# Tuning a nanobody against an aphid protein

The target is craniofacial development protein 2-like from aphids (Aphididae), or possibly one domain of it. The binder is a 115-residue nanobody, modelled against a site made mostly of beta strands.

Target sequence: MDLCIGTWNVRSMYRTGTLTTVVSCLERYRLDITAVQEIRWDGSGSIKSQGNTILYSGGEKHERGVGFIIKDKFLPNVVKFEPISDRICYIEFKCKWFNIVIVNCYAPTEDKSEEVKMLFTMS

Starting nanobody: QVQLVESGGGLVQAGGSLRLSCAASGFTERSYLMYWYRQAPGKEREWVAAIFISIGSEEYADSVKGRFTISRDNAKNTVYLQMNSLKPEDTAVYYCYVYVYGDYWGQGTQVTVSA

This is the structural model for those sequences.
């Protein structure tokens, strides 16, 4: 069984309809699990769209936010989801021979139009 | 010592309801999922429902959607399975299951649905 894992900075899914568009794109690229950044949803939780489930981790504002978009057929294999902060979350995925831990980390951008910095904070 | 103790099984007529409980102890992890599985005589265990303890999100097998509801009480470290509109096909031993640095199963609770 081949599992296709990707990452995508979606630059906001706050607007109505953006999630549906993102999920449609993931289906075209046949991604099974996608780590996403800059969701910009507050709080943590899940939402379903088009046979996929979004597990998300945000803060108190519509800033940053990270998560995973996972095909529903693979949800029984997800044994952990930890919404650590609006910059870091992880899942543990149970496979036949081993488990995979996927950590999604989004380093804050000190937005000076030409510069990007990466910062990881472990809880 | 991770322990899962199911309760609430019994005999009920078709169309009836039961509520199962799974009391969990022996670990403090909050990022796990709690699963309900069931096994009818002579069949393989099958997944029924799951809940993400960290966020409260619920997942169901197609065969039970709209009839069963999984829920949690984090203060009691207990997960519930509310089973409504029960059918004879729901007859099985129901198990709760968790993966917390290893596979852990409860002892099971028998649910019998008479026609």
């Amino acid at each position: 069984m081949d599992l296709c894992i990707g990452t995508w900075n979606v630059r906001s899914m706050y607007r109505t309809g953006t999630l549906t568009t993102v999920v449609s794109c993931l289906e075209r690229y046949r991604l099974d699990i996608t780590a996403v950044q800059e969701i910009r949803w507050d709080g943590s939780g899940s939402i379903k769209s088009q046979g996929n489930t979004i597990l998300y981790s945000g803060g108190e504002k519509h800033e940053r936010g990270v998560g995973f978009i996972i095909k529903d057929k693979f949800l029984p294999n997800v044994v952990k989801f930890e919404p650590i902060s609006d910059r870091i979350c992880y899942i543990e995925f149970k496979c036949k021979w081993f488990n995979i831990v996927i950590v999604n980390c989004y380093a804050p951008t000190e937005d000076k139009s030409e510069e990007v910095k990466m910062l990881f904070t472990m809880s | 010592q991770v322990q899962l103790v199911e309760s609430g099984g019994g005999l009920v007529q078709a169309g009836g309801s039961l509520r199962l409980s799974c009391a969990a102890s022996g670990f403090t992890e909050r990022s796990y999922l709690m699963y309900w599985y069931r096994q009818a005589p002579g069949k393989e265990r099958e997944w029924v429902a799951a809940i993400f303890i960290s966020i409260g999100s619920e997942e169901y097998a197609d065969s039970v959607k709209g009839r069963f509801t999984i829920s949690r009480d984090n203060a009691k470290n207990t997960v519930y399975l509310q089973m409504n509109s029960l059918k004879p096909e729901d007859t099985a031993v129901y198990y709760c299951y968790v993966y917390v640095y290893g596979d852990y199963w409860g002892q099971g609770t028998q649910v019998t649905v008479s026609a």

Numbering runs sequentially along each chain, not by an antibody scheme. The nanobody's CDR1 loop lies along target residues V78 to E82, making backbone hydrogen bonds. CDR2 covers a hydrophobic patch around target L55 and F81, while CDR3 reaches target V79, K94 and N99. All structures and outcomes here are computed predictions, not measurements.

Round 1. F52Y brings a predicted gain in affinity. Binder F52 packs against target L55, V78 and F81, and tyrosine keeps L55 and F81 but gives up V78. Elsewhere, binder Y99 picks up target E92, though these contacts do not clearly explain the gain. This variant becomes the current lead.

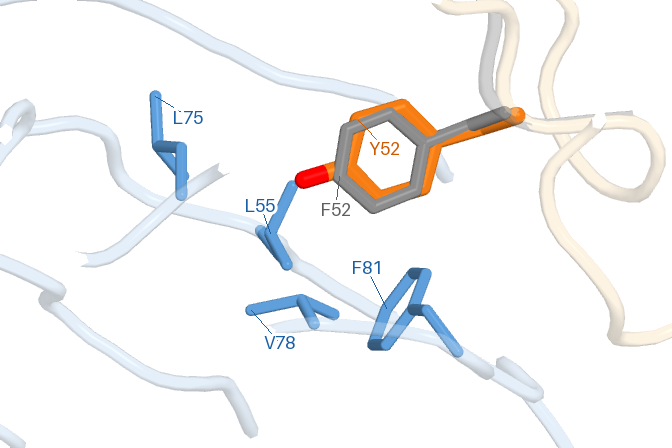
F52Y beside target L55, V78 and F81, with the old side chain gray, the new one orange and target residues blue. In every panel, a dashed line is a polar contact in that particular model; the description keeps to bonds found in a majority of the models.

Round 2. By the model's reckoning, S31A makes a weaker binder than the current lead. Alanine loses serine's hydroxyl but keeps its backbone hydrogen bond to target F81 and its contact with E82. Binder Y99 slips off target E92, but nothing at the swap itself explains the loss.

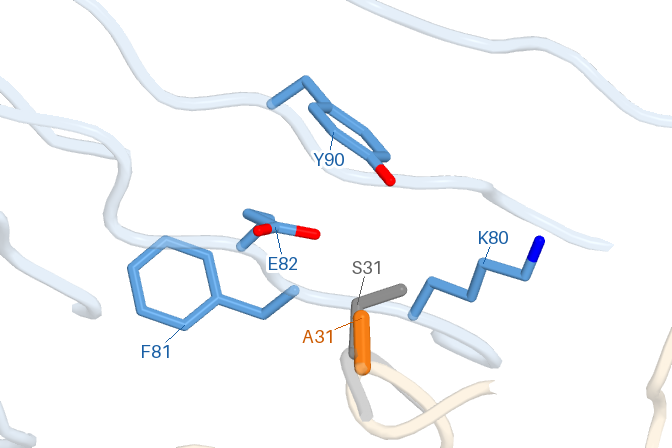
S31A near target K80, F81 and E82.

Round 3. Introduced into the current lead, S31A+L33V+Y99F is a large setback for predicted binding. In the lead, binder L33 rests on target V78, V79 and K80, and binder Y99 hydrogen-bonds to target N99. The swaps shorten the first side chain and remove the second's hydroxyl. The variant cannot be placed reliably, so its contacts are unknown.

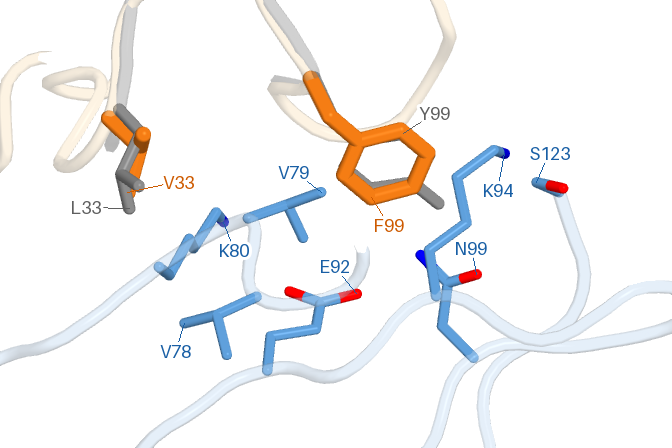
Y99F and L33V overlaid on the earlier pose, near target V79, K80 and N99.

Round 4. As I read the prediction, S57T+E59Y+Y99G is a heavy loss for binding. Binder S57 hydrogen-bonds to target S46, binder E59 forms a salt bridge with target K48, and binder Y99 covers target V79, E92 and N99. No dependable complex emerges, perhaps because a charge pair and a ring's packing disappear together.

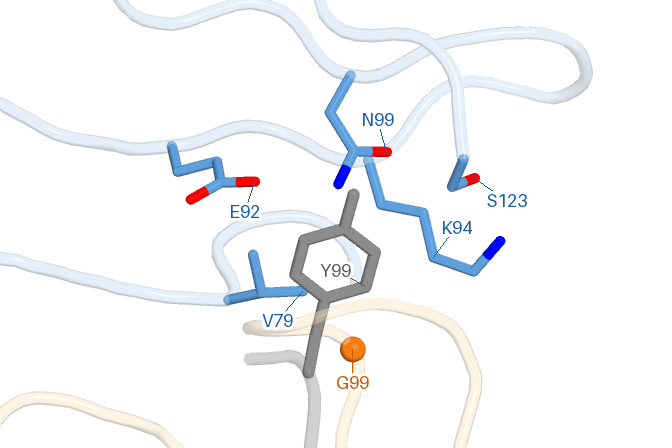
Y99G beside target V79, E92 and N99.

Round 5. With S31A+L33V, predicted binding deteriorates sharply, leaving no trustworthy pose. Both positions normally make backbone bonds to the target, at F81 and V79. Since S31A alone costs less, valine seems to add to the damage in this background, possibly by reaching less far than leucine.

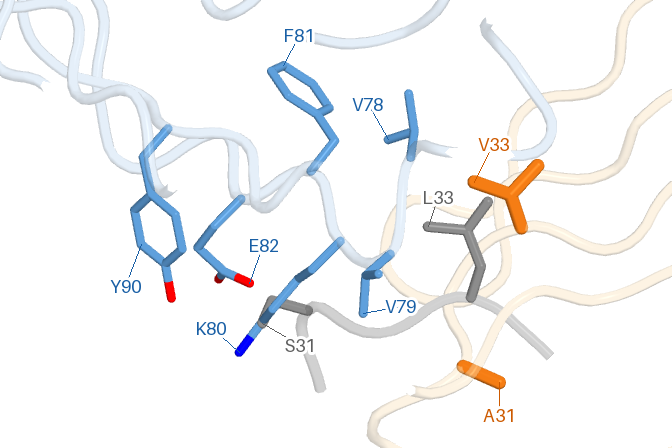
L33V and S31A along target V78 to E82.

Round 6. The S31A+Y35H+Y99F mutant is expected to bind more tightly than the current lead. Binder A31 keeps serine's contacts. H35 still touches target P76 and bonds to the V78 backbone, but drops tyrosine's bond to the P76 backbone. Binder F99 keeps its packing without the hydrogen bond to target N99. Those two bonds appear dispensable here, though no single swap can take the credit. All three carry forward.

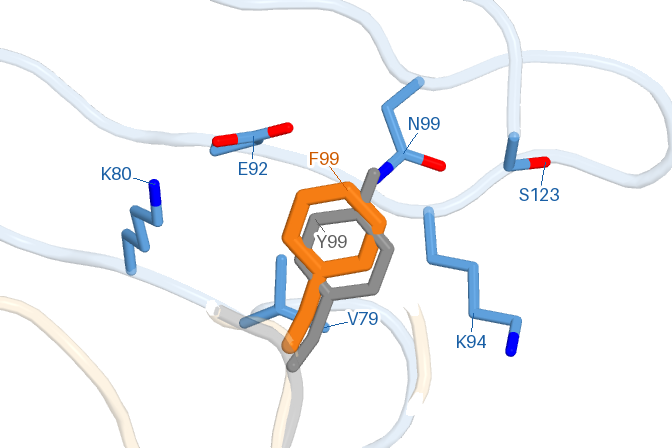
Y99F among target V79, E92 and N99.

Round 7. Y32R+Y97W+F99I gives a large predicted loss in affinity. In the lead, binder Y32 only grazes target V79 and K80, Y97 leans on target K94, and F99 covers target V79, E92 and N99. With no credible pose, the added charge, larger ring and lost ring cannot be told apart as causes.

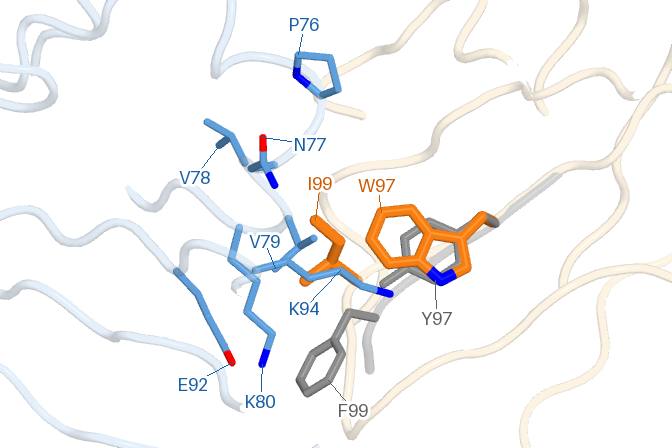
F99I and Y97W overlaid on the earlier pose, near target V79, E92 and K94.

Round 8. The model rates I55F+F99E+D103N a far weaker binder than the current lead and cannot settle its position. Binder I55 fits against target S44, G45, F81 and P83, where a ring may be too bulky. F99E would put an acid near target E92, and D103N removes the charge paired with target K94. Any of these could contribute.

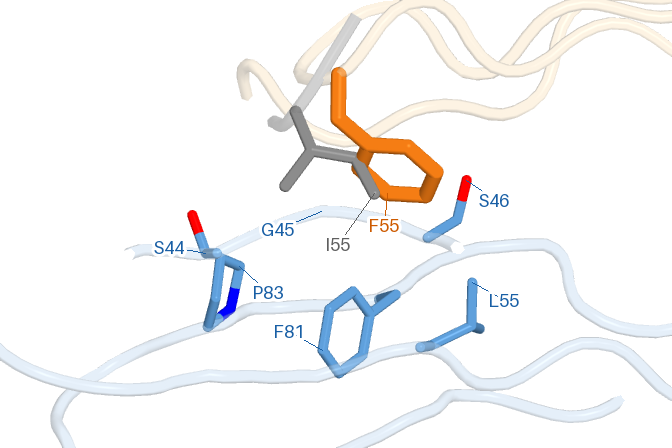
I55F beside target S44, G45, F81 and P83.

Round 9. In this binder, L33V+Y52F is an improvement for predicted binding. V33 keeps leucine's contacts with target V78, V79 and K80, including the backbone bond, while the restored F52 regains target V78. Valine fares badly in rounds 3 and 5, so its effect seems to depend on binder positions 35, 52 or 99. Both swaps join the current lead.

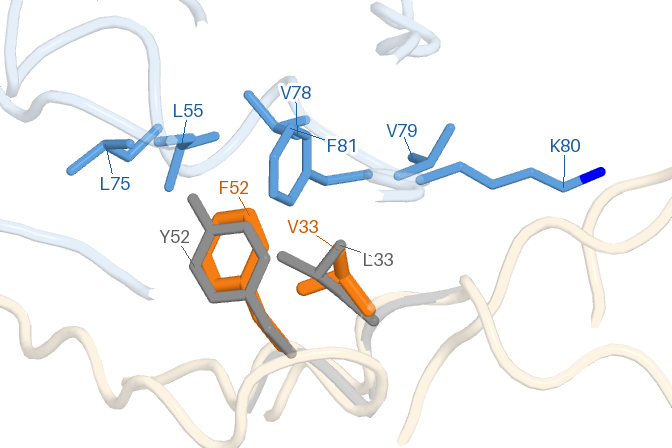
L33V and Y52F near target L55, V78, V79 and F81.

Round 10. The way I see it, H35W+F99K is a major loss for modelled binding. Binder W35 keeps histidine's contacts and adds target L75. Binder K99 gains a salt bridge with target E92 but leaves target N99. Meanwhile, binder V33 loses target V78 and K80, and binder E29 also loses K80. The new contacts may come at the price of unseating CDR1.

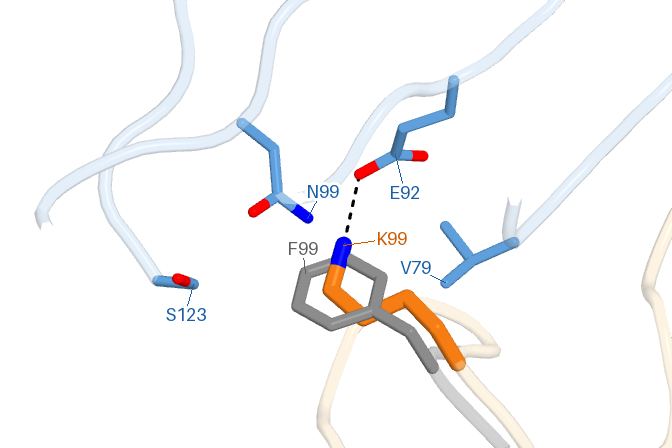
F99K beside target V79, E92 and N99.

Round 11. For A31V+V33L+Y101V, predicted binding falls far below the current lead. Binder V31 loses its hold on target F81 and E82, and L33 packs without the backbone bond to target V79. Binder position 101 makes no steady contact either way. Binder Y32 moves onto target K80 and E82, while F52 loses target F81, suggesting a shifted interface.

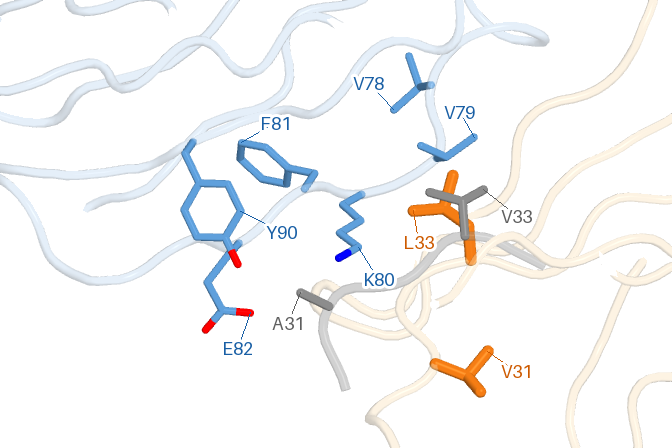
V33L and A31V along target V78 to E82.

Round 12. The Y32D+H35L mutant is predicted to bind much less tightly than the current lead. Binder D32 engages target K80 and the F81 backbone, while binder A31 loses its own bond to F81. L35 merely brushes target P76, and its side chain cannot replace histidine's bond to target V78. Disrupted hydrogen bonding along this stretch is a plausible cause.

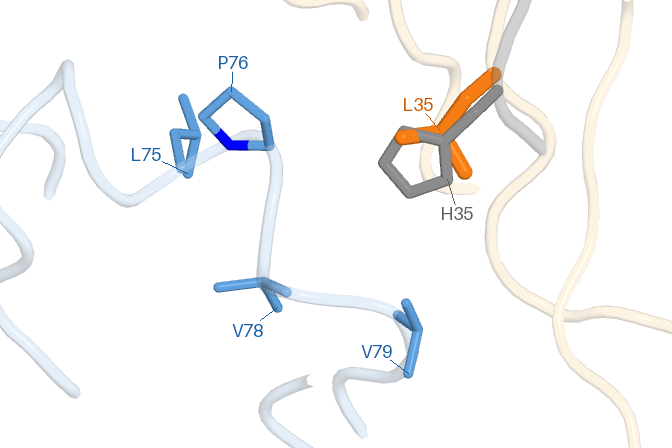
H35L near target L75, P76 and V78.

Round 13. H35F+I55Q shows a steep drop in computed affinity, with no reliable placement. Phenylalanine cannot make histidine's hydrogen bond to target V78, and glutamine brings a polar group to where isoleucine meets target F81 and P83. Either or both may be responsible.

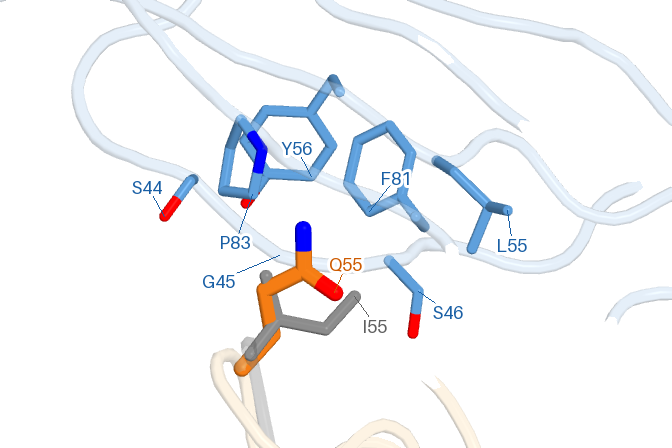
I55Q overlaid on the earlier pose, near target G45, F81 and P83.

Round 14. By the model's estimate, S54G+Y97L+F99L is a much weaker binder than the current lead. G54 loses serine's bond to the target F81 backbone and its contact with P83. Binder L97 lets go of target K94, while binder L99 keeps target V79 but trades E92 and N99 for K94. CDR1 also loses target K80, so the damage looks widespread.

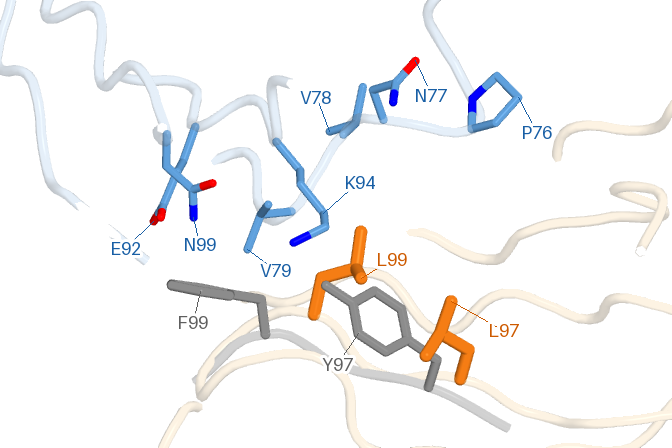
F99L and Y97L near target V79, E92 and K94.

Round 15. Added to the current lead, Y32I+V33F is a severe setback for predicted binding. Binder Y32 is peripheral, but V33 sits directly against target V78 to K80. A ring there might pry the backbones apart, though the pose is too uncertain to tell.

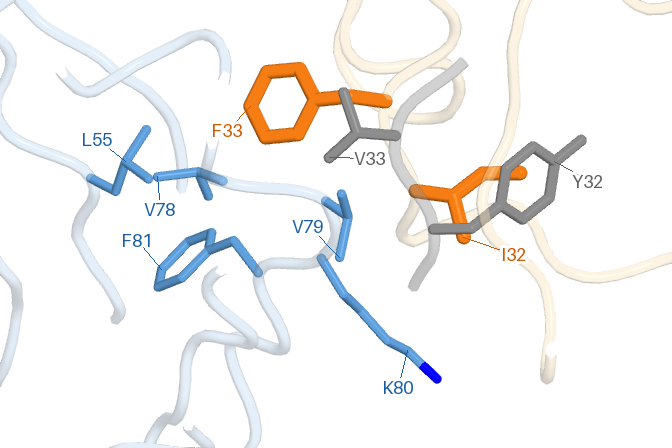
V33F and Y32I beside target V78, V79 and K80.

Round 16. I read I55D+D103Y as a large loss for predicted binding, again without a convincing pose. Aspartate brings charge to isoleucine's place by target F81 and P83, and tyrosine cannot keep the salt bridge with target K94. Both are plausible costs.

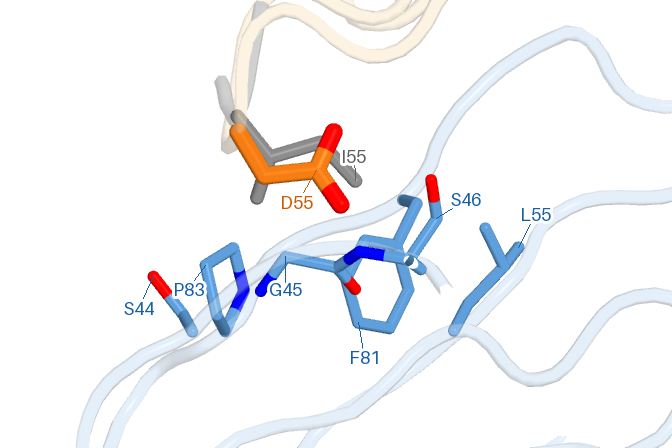
I55D overlaid on the earlier pose, near target S44, F81 and P83.

The best design comes from round 9. It carries S31A+L33V+Y35H+Y99F, has the original F52 back, and is predicted to bind far better than the start, with a confidently modelled interface.

Final nanobody: QVQLVESGGGLVQAGGSLRLSCAASGFTERAYVMHWYRQAPGKEREWVAAIFISIGSEEYADSVKGRFTISRDNAKNTVYLQMNSLKPEDTAVYYCYVFVYGDYWGQGTQVTVSA

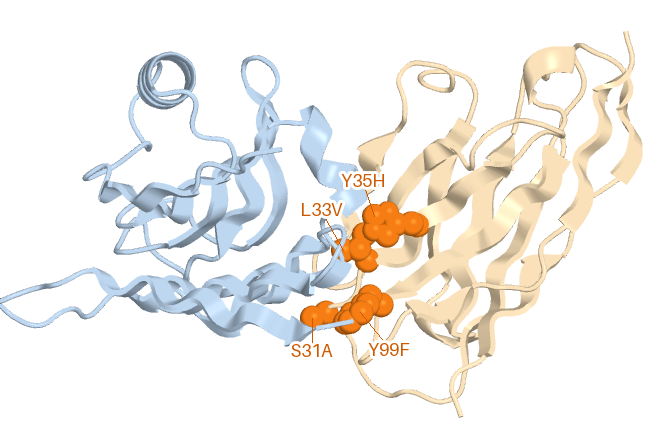
The final complex, with the target pale blue, the binder pale orange and side chains that differ from the start as orange spheres.

The predictions favor a binder whose CDR1 lies close against the target, with compact A31 and V33 making backbone bonds to target F81 and V79, and H35 bonding to the target V78 backbone. Context matters, since A31 and V33 both hurt in an earlier background. In CDR2, the favored arrangement has aromatic F52 and aliphatic I55 around target F81, small polar S54 and S57 supplying hydrogen bonds, and acidic E59 facing target K48. In CDR3, aromatic F99 covers target V79, E92 and N99, while Y97 and acidic D103 hold target K94.

The predictions disfavor combinations that enlarge binder positions 31 or 33, put leucine or larger rings in place of H35, make 55 polar or aromatic, take the ring from 99, or remove the acid at 59 or 103. These swaps come in groups, so each warning is an inference about the individual position.